# Designing a minibinder against Aspergillus methylisocitrate lyase

The target is methylisocitrate lyase from Aspergillus.

Target sequence: MTTAARLDRADLAFAALSDFASNAQMIANLDTRILLIADADVGFGGPPNIARMVTTYHSCGVAGFHIEDQVANKRCGHLRGKEVVDVETWKLRICACVIGRDSMHGGCDIVIIARTDALAVEEYEAALERLVAARECGADMGFFEAIETEEQIKNAVQLLAPMPLRSLLSPGKRVS

Starting binder: RKYTIKLSIIFYPTDNGKPYIEIIQEVYDEDGNPVSSEVIYRSDDDDFDFEVVYDDDGEPVIVIYN

Predicted complex (target, then binder):
Amino acid sequence: MTTAARLDRADLAFAALSDFASNAQMIANLDTRILLIADADVGFGGPPNIARMVTTYHSCGVAGFHIEDQVANKRCGHLRGKEVVDVETWKLRICACVIGRDSMHGGCDIVIIARTDALAVEEYEAALERLVAARECGADMGFFEAIETEEQIKNAVQLLAPMPLRSLLSPGKRVS
Amino acid sequence: RKYTIKLSIIFYPTDNGKPYIEIIQEVYDEDGNPVSSEVIYRSDDDDFDFEVVYDDDGEPVIVIYN
């Protein structure tokens, strides 16, 4: 039985985190030969909750996670579109990840992947700035949602060095 | 039982401006939970290249030459 009536956003973030952590733990136990990268959404709350998410994922055997710069309230449908937090709030999320990782006895090498969704709402250069800021805060890898051009990819890889850049590939389509 | 397969690419910077590439296959179950993650391609040497082309729907597709 949950205690949702006694808790606000912090308890909700904890409940959501425990659901994600339980699924990650089960998957990591099924195949320890393959490194699991978990989805951390927006971090399940503010900085203390983000730091707790990192320690929880580490204890579950997660090898890395991606955290994103979207706003925490995403109940609006496609009509509203994507919204991202300001860069200073984004930096605080990444710093909280690093604090959580550094707080553990014996060290932790969980990979922090900084995902920006800002290309949907800002110019390329403004979105790239968010990944540069994440690198400066201690992220290990950048993740550019919806990057589209070869020139943007090559430019981002160069400017984010030494931090590598991740992107999603489209599912294979039959080209006729 | 159906699984979702997502592919992602990681570009690693190098000193010569030509990135080293890994392609990662991620498998998700019907509920969207991650099942596995595996590197299925690594660029080996200097004969690797890539470009971005657009399919019939206007979506970008990365083409790899090796």
């Amino acid at each position: 039985m949950t205690t949702a009536a006694r808790l606000d956003r912090a308890d909700l973030a904890f409940a959501a985190l425990s659901d994600f952590a339980s699924n990650a733990q089960m998957i990591a136990n099924l195949d320890t030969r393959i490194l699991l990268i978990a989805d951390a959404d927006v971090g399940f709350g503010g900085p203390p909750n983000i730091a707790r998410m990192v320690t929880t994922y580490h204890s579950c055997g997660v090898a890395g996670f991606h955290i994103e710069d979207q706003v925490a309230n995403k109940r609006c449908g496609h009509l509203r579109g994507k919204e991202v937090v300001d860069v200073e709030t984004w930096k605080l999320r990444i710093c909280a990840c690093v604090i959580g990782r550094d707080s553990m006895h014996g060290g932790c090498d969980i990979v922090i992947i900084a995902r920006t969704d800002a290309l949907a709402v800002e110019e390329y250069e403004a979105a790239l700035e968010r990944l540069v800021a994440a690198r400066e805060c201690g992220a290990d890898m950048g993740f550019f949602e919806a990057i589209e051009t070869e020139e943007q990819i090559k430019n981002a890889v160069q400017l984010l060095a030494p931090m590598p850049l991740r992107s999603l590939l489209s599912p294979g389509k039959r080209v006729s | 039982r159906k699984y979702t397969i997502k592919l992602s690419i990681i570009f690693y910077p190098t000193d010569n401006g030509k990135p080293y590439i890994e392609i990662i296959q991620e498998v998700y179950d019907e509920d969207g939970n991650p099942v596995s993650s595996e590197v299925i391609y690594r660029s080996d040497d200097d004969d690797f290249d890539f470009e971005v082309v657009y399919d019939d729907d206007g979506e970008p597709v990365i083409v790899i030459y090796n």

All structures and binding outcomes here are computer predictions, not measurements.

## Step 1: F11M/Y12F

On the binder's first strand, Phe11 packs against target Ile153 and Val157 and hydrogen-bonds to the Leu165 backbone, while Tyr12 rests on target Pro164. What happens if one becomes flexible and the other loses its hydroxyl?

Prediction: The variant ranks lower than the start, which remains the working design. No reliable pose emerges, so neither mutation can be singled out.

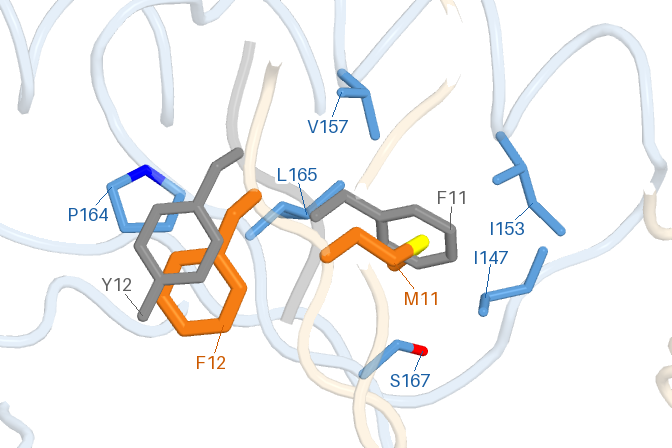
F11M/Y12F near target Ile153, Val157 and Pro164, with old side chains gray, new ones orange and target residues blue. In every panel, a dashed line is a polar contact in that particular model; the text goes by what most predictions agree on, which may be fewer bonds.

## Step 2: I10V/P13V/I23V

Binder Ile10 touches target Met141 and Arg166, loop residue Pro13 meets target Val157, Ala161 and Pro162, and Ile23 covers target Leu169. Can valine serve at all three positions?

Prediction: This ranks lower, with an uncertain placement. Shorter side chains may leave gaps, and replacing proline may loosen the loop.

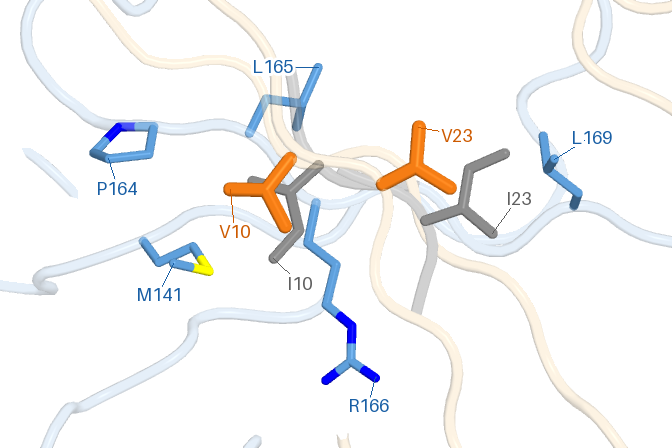
I10V and I23V with target Met141, Arg166 and Leu169.

## Step 3: F11P/E51M/V52L

Binder Phe11 pairs with target Leu165. On the fourth strand, Glu51 grazes target Glu150, and Val52 packs against target Thr149 and Glu150. How do proline, methionine and leucine fare here?

Prediction: They rank lower and give no dependable complex. Proline lacks a backbone NH, so it plausibly disrupts the strand pairing.

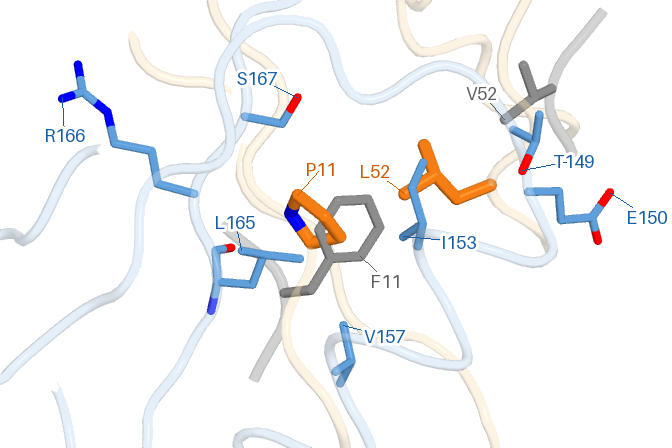
V52L and F11P, overlaid on the earlier pose, near target Thr149, Glu150 and Leu165.

## Step 4: N33A/V35A/E51T

Binder Asn33 brushes target Asn23 and Ile27, Val35 has no lasting target contact, and Glu51 just reaches target Glu150. Can these peripheral residues be trimmed?

Prediction: The trimmed binder ranks lower and finds no clear pose. Such faint contacts do not explain the drop.

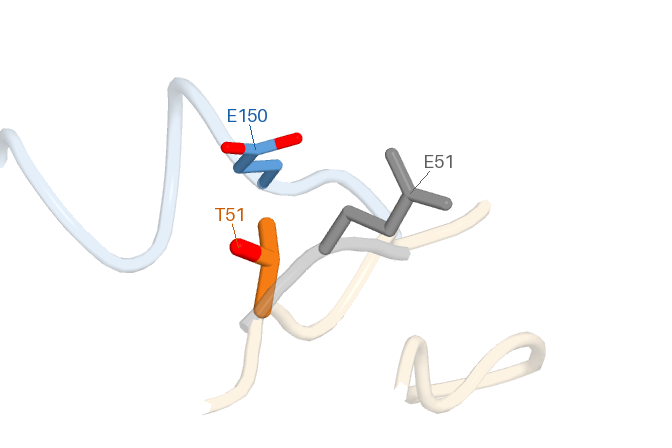
E51T beside target Glu150, overlaid on the earlier pose.

## Step 5: F11L/Y12S/D57E

Binder Phe11 and Tyr12 cover target Ile153, Val157 and Pro164, while loop residue Asp57 forms a salt bridge with target Lys173. What follows from removing both rings and lengthening the acid?

Prediction: A lower rank follows, with the docking unresolved. Glutamate keeps the charge, so reduced nonpolar packing seems the likelier cause.

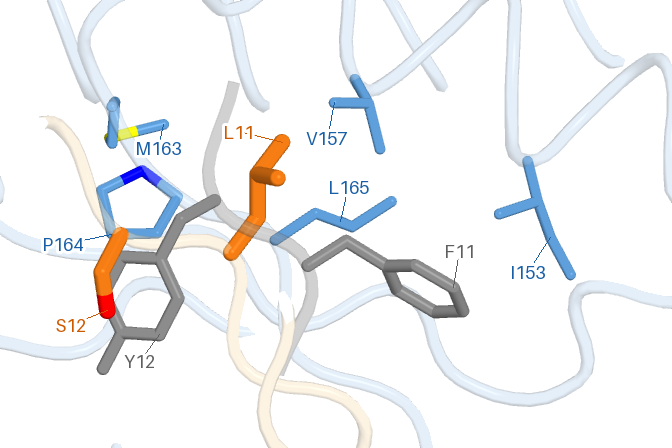
F11L/Y12S on the earlier pose, with target Ile153, Val157 and Pro164.

## Step 6: I10E/E38A/D56A

Binder Ile10 lies against target Met141 and Arg166, whereas Glu38 and Asp56 have no steady partner on the target. What if those two acids go and a new one appears near the arginine?

Prediction: The design ranks lower, without a trustworthy pose. Any attraction to target Arg166 may be outweighed by placing charge against Met141.

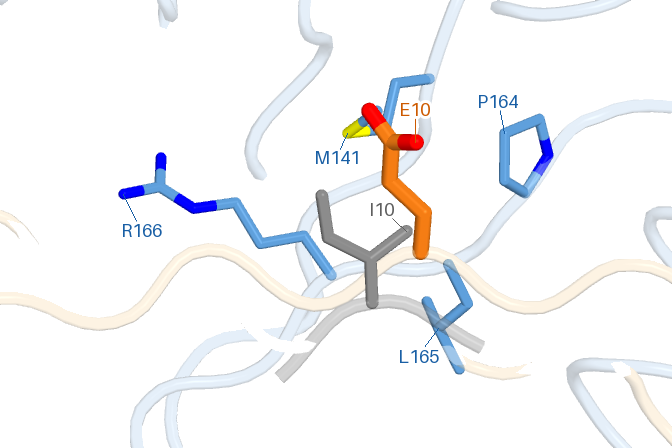
I10E near target Met141 and Arg166, overlaid on the earlier pose.

## Step 7: S8L/I10W/P60Y

Binder Ser8 hydrogen-bonds to target Arg166, Ile10 packs on that arginine and target Met141, and Pro60 skims target Glu148 and Ser170. What does extra bulk do?

Prediction: It ranks lower, leaving the binder's position in doubt and the start still the working design. Tryptophan may fit poorly where isoleucine sits, though the other mutations could contribute.

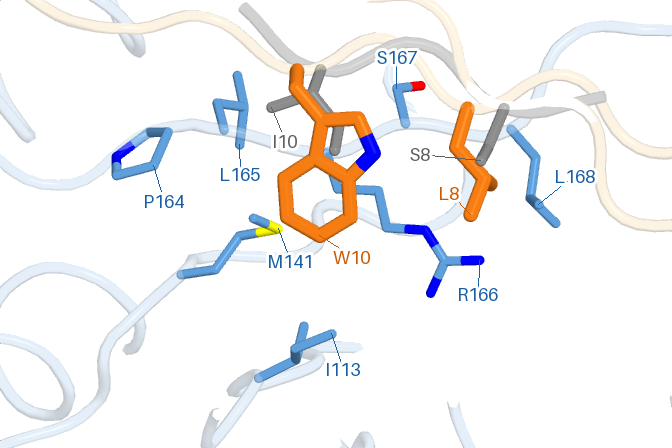
I10W and S8L on the earlier pose, near target Met141, Arg166 and Leu168.

## Step 8: F11M/D45F

Binder Phe11 contacts target Ile153, Val157 and Leu165, while loop residue Asp45 makes no stable target contact. How does methionine at 11 fare alongside phenylalanine at 45?

Prediction: The pair ranks higher and becomes the working design. Met11 keeps the old contacts and adds packing on target Leu165. Phe45 settles against Glu150, Ile153 and Lys154 of a target helix.

The pose shifts. Binder Phe50 leaves target Ile153 and Lys154, and Val52 leaves target Thr149. Binder Pro19 gains target Val157, Phe48 gains target Val175, and Asp49 forms a salt bridge with target Arg174. The new ring probably suits the helix's isoleucine and the nonpolar stems of its charged neighbors. F11M also appears in step 1, which points toward Phe45, but neither mutation is tested alone.

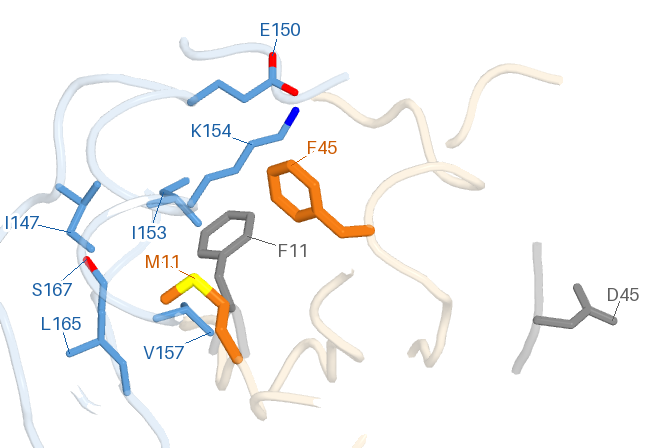
F11M/D45F with target Ile153, Lys154, Val157 and Leu165, the old binder overlaid on the new pose.

## Step 9: I10M/P13Q/V53I

Binder Ile10 still meets target Met141 and Arg166, Pro13 sits against target Val157, Ala161 and Pro162, and Val53 grazes target Pro171. Do longer side chains suit these spots?

Prediction: The variant ranks far lower, and no convincing complex forms. Polar, flexible glutamine may be a poor substitute for proline on this nonpolar patch.

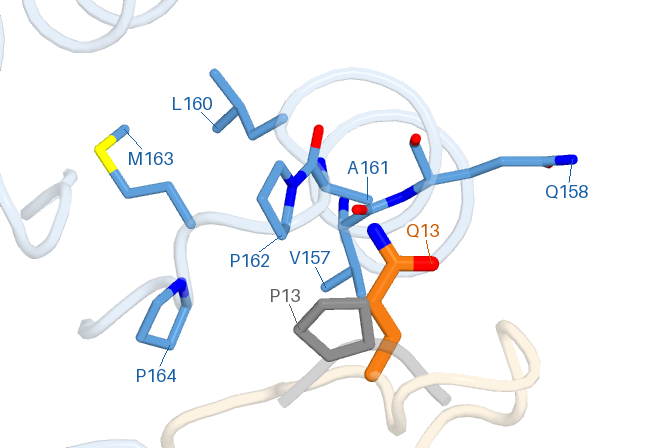
P13Q on the earlier pose, near target Val157, Ala161 and Pro162.

## Step 10: L7I/V39F/F45H

Binder Leu7 packs on target Leu169 and pairs with its backbone, Val39 has no regular target contact, and Phe45 covers the target helix at Ile153. What comes of isoleucine, phenylalanine and histidine in their places?

Prediction: The rank is far lower and the pose uncertain. Histidine's smaller, more polar ring may cover the helix poorly, and isoleucine's branching could disturb packing on target Leu169.

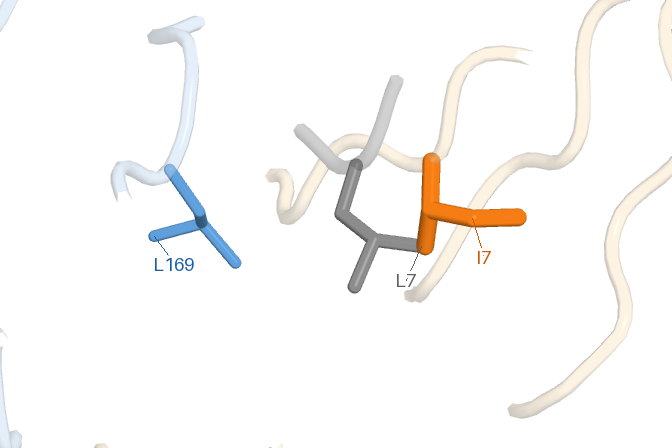
L7I beside target Leu169, overlaid on the earlier pose.

## Step 11: I9D/P13L/N33Y

Binder Ile9 pairs with the backbone of target Ser167 and packs on Ser167 and Leu169. Pro13 rests by target Val157, and Asn33 now brushes target Arg9. How does this trio respond to an acid and two larger residues?

Prediction: It ranks far lower, with no settled placement. Aspartate favors strands poorly and would put charge against a leucine, making it a natural suspect.

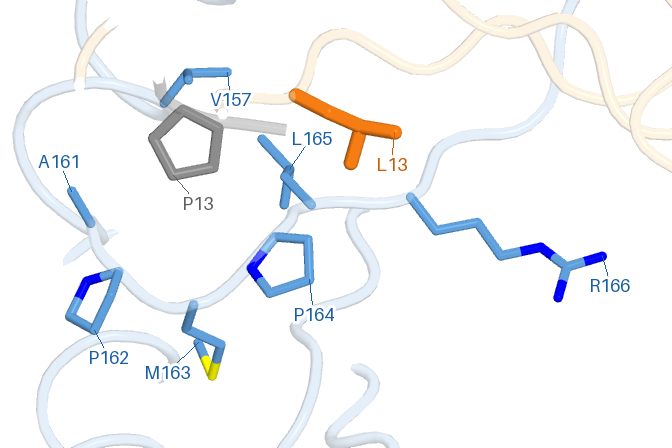
P13L on the earlier pose, with target Val157, Ala161 and Pro162.

## Step 12: S43A/F48A/Y54E

Binder Ser43 has no steady target contact, loop residue Phe48 packs on target Val175, and Tyr54 now lies on target Pro171. What is the effect of two alanines and a glutamate?

Prediction: This combination ranks far higher and is carried forward. Ala43 stays clear of the target, Ala48 only grazes target Val175 and Ser176, and Glu54 keeps the Pro171 contact.

The pose moves again. Binder Phe45 extends to target Val175, Pro19 reaches target Lys154, and Asp46 forms a salt bridge with that lysine, while Asp49 loses target Ser176. Removing the ring at 48 may let Phe45 fit between the helix and Val175, although the three mutations are not separated.

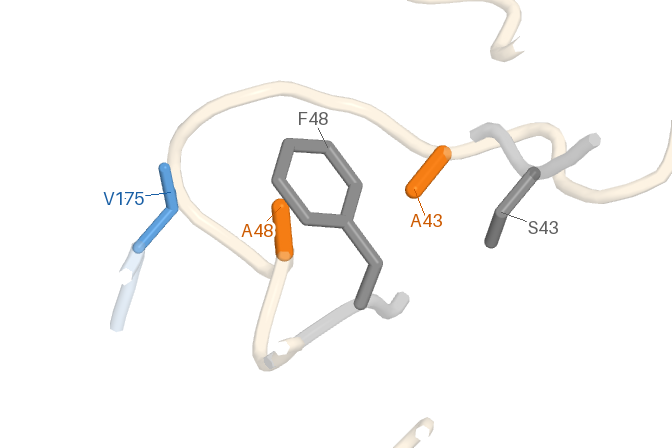
F48A and S43A with target Val175.

## Step 13: D31E/F45W/E54R

Binder Asp31 makes no lasting target contact, Phe45 touches target Glu150, Ile153, Lys154 and Val175, and Glu54 rests on target Pro171. What do a longer acid, a larger ring and a charge reversal bring?

Prediction: They rank far lower and yield no credible pose. Tryptophan may be too wide for this site, and arginine could be unwelcome near the target's basic Lys173 and Arg174.

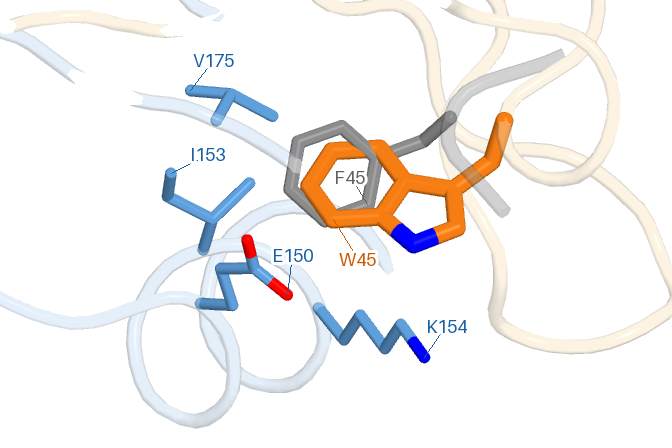
F45W on the earlier pose, among target Glu150, Ile153, Lys154 and Val175.

## Step 14: F45Y/D49S/F50Y

Binder Phe45 spans target Ile153 and Val175, and Asp49 forms a salt bridge with target Arg174. Phe50 packs on target Leu169 and Val175 and hydrogen-bonds through its backbone to Arg174 and Val175. How do three hydroxyl-bearing replacements compare?

Prediction: The result ranks far lower, its binding mode unresolved. Serine cannot keep the salt bridge, and the tyrosines may push polar groups into nonpolar contacts.

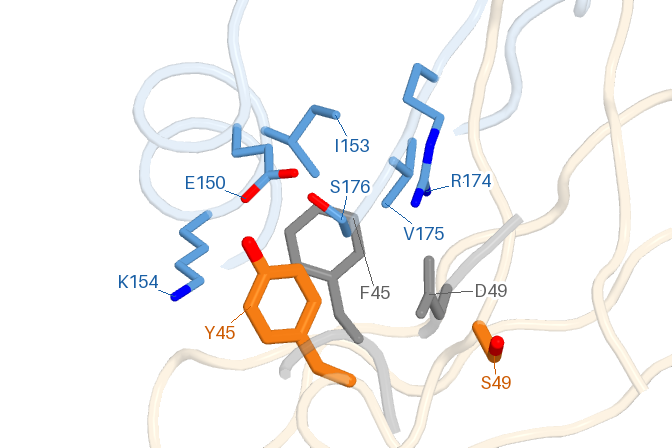
F45Y and D49S on the earlier pose, near target Ile153, Arg174 and Val175.

## Step 15: E26N/S36N

On the binder's second strand, Glu26 forms a salt bridge with target Arg166, while Ser36 on the third has no stable target partner. Can asparagine stand in for both?

Prediction: The pair ranks far lower, without a reliable docking. Losing the charge opposite target Arg166 is the simplest explanation, though it is not isolated.

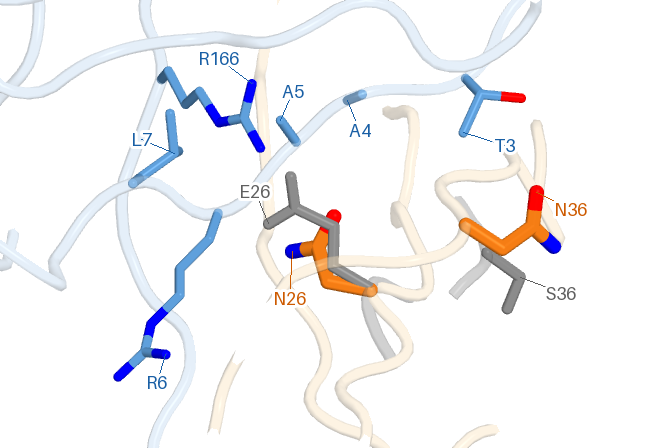
E26N/S36N on the earlier pose, with target Arg166 and residues Thr3 to Leu7.

## Step 16: K18D/S37H/D46S

Binder Lys18 and Ser37 lack steady target contacts, and Asp46 forms a salt bridge with target Lys154. What happens when the first reverses charge, the second gains a ring and the third turns neutral?

Prediction: The variant ranks higher and takes over as the working design. His37 lightly touches target Ile34 and Leu35, while Asp18 and Ser46 hold no target contact. The salt bridge disappears, as does binder Ser8's hydrogen bond to target Arg166. Both appear dispensable here, but the contacts do not account for the gain.

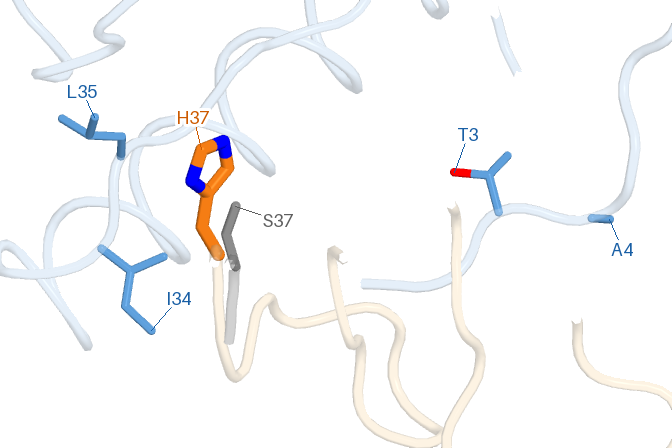
S37H near target Ile34 and Leu35.

## Step 17: K6E/I23V

Binder Lys6, on the first strand, has no steady target contact, and Ile23 packs on target Leu169. What follows from reversing one's charge and shortening the other?

Prediction: These mutations rank far lower and are dropped. Glu6 grazes target Leu168 and Val23 still touches Leu169, but the pose shifts. Binder Ser8 gains target Leu168, and Val52 moves onto target Glu148 and Thr149. Meanwhile, binder Phe45 loses target Val175, Phe50 loses target Leu169, and Asp49 loses its bridge to target Arg174. Valine may support the packing around Leu169 less well, consistent with step 2, but K6E could also be responsible.

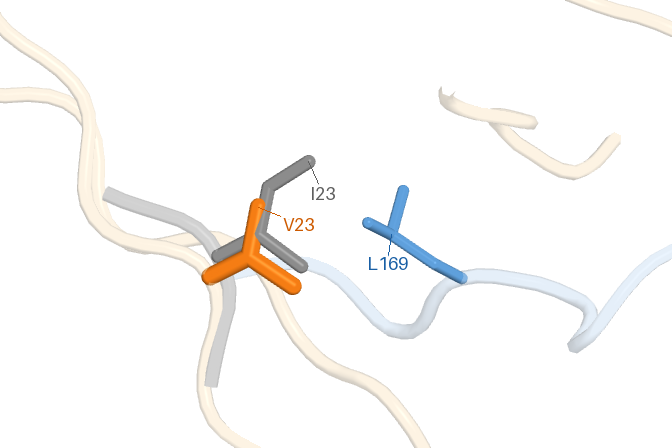
I23V beside target Leu169.

## What this target wants from a binder

The best design comes from step 16. It carries F11M/K18D/S37H/S43A/D45F/D46S/F48A/Y54E, ranks far higher than the start and has a confidently predicted interface.

Final binder: RKYTIKLSIIMYPTDNGDPYIEIIQEVYDEDGNPVSHEVIYRADFSDADFEVVEDDDGEPVIVIYN

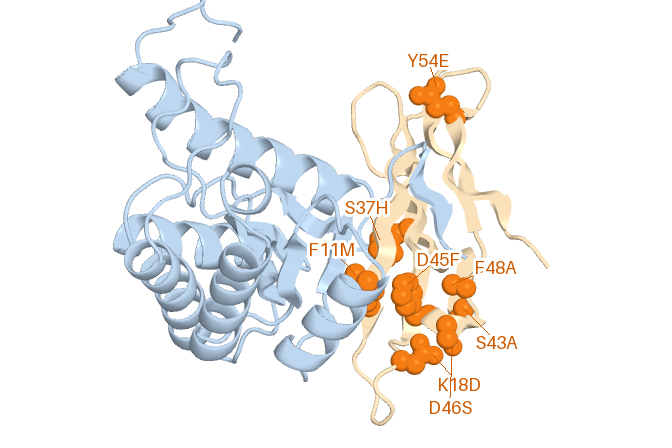
The final complex, with the target pale blue, the binder pale orange and side chains that differ from the start as orange spheres.

The predictions favor backbone pairing along two stretches of the target. Binder Leu7, Ile9 and Met11 pair with target Leu169, Ser167 and Leu165, while binder Phe50 and Val52 hydrogen-bond within target Gly172 to Val175.

They also favor closely fitted nonpolar side chains. Binder Leu7, Ile9, Ile23, Phe50 and Val52 surround target Leu169. Binder Met11, Pro13 and Pro19 cover target Val157, Ile10 meets target Met141, and Tyr12 rests on target Pro164. Phenylalanine at binder position 45 links target Ile153 and Val175, with a small residue nearby at 48. Acids at binder positions 26 and 49 complement target Arg166 and Arg174.

The predictions disfavor variants that put proline or charge into the first strand's contact positions, replace Ile10 or Pro13, shorten Ile23, swap Phe45 for a larger or more polar ring, or neutralize Glu26 or Asp49. Since every step combines mutations, these preferences for individual positions remain inferences.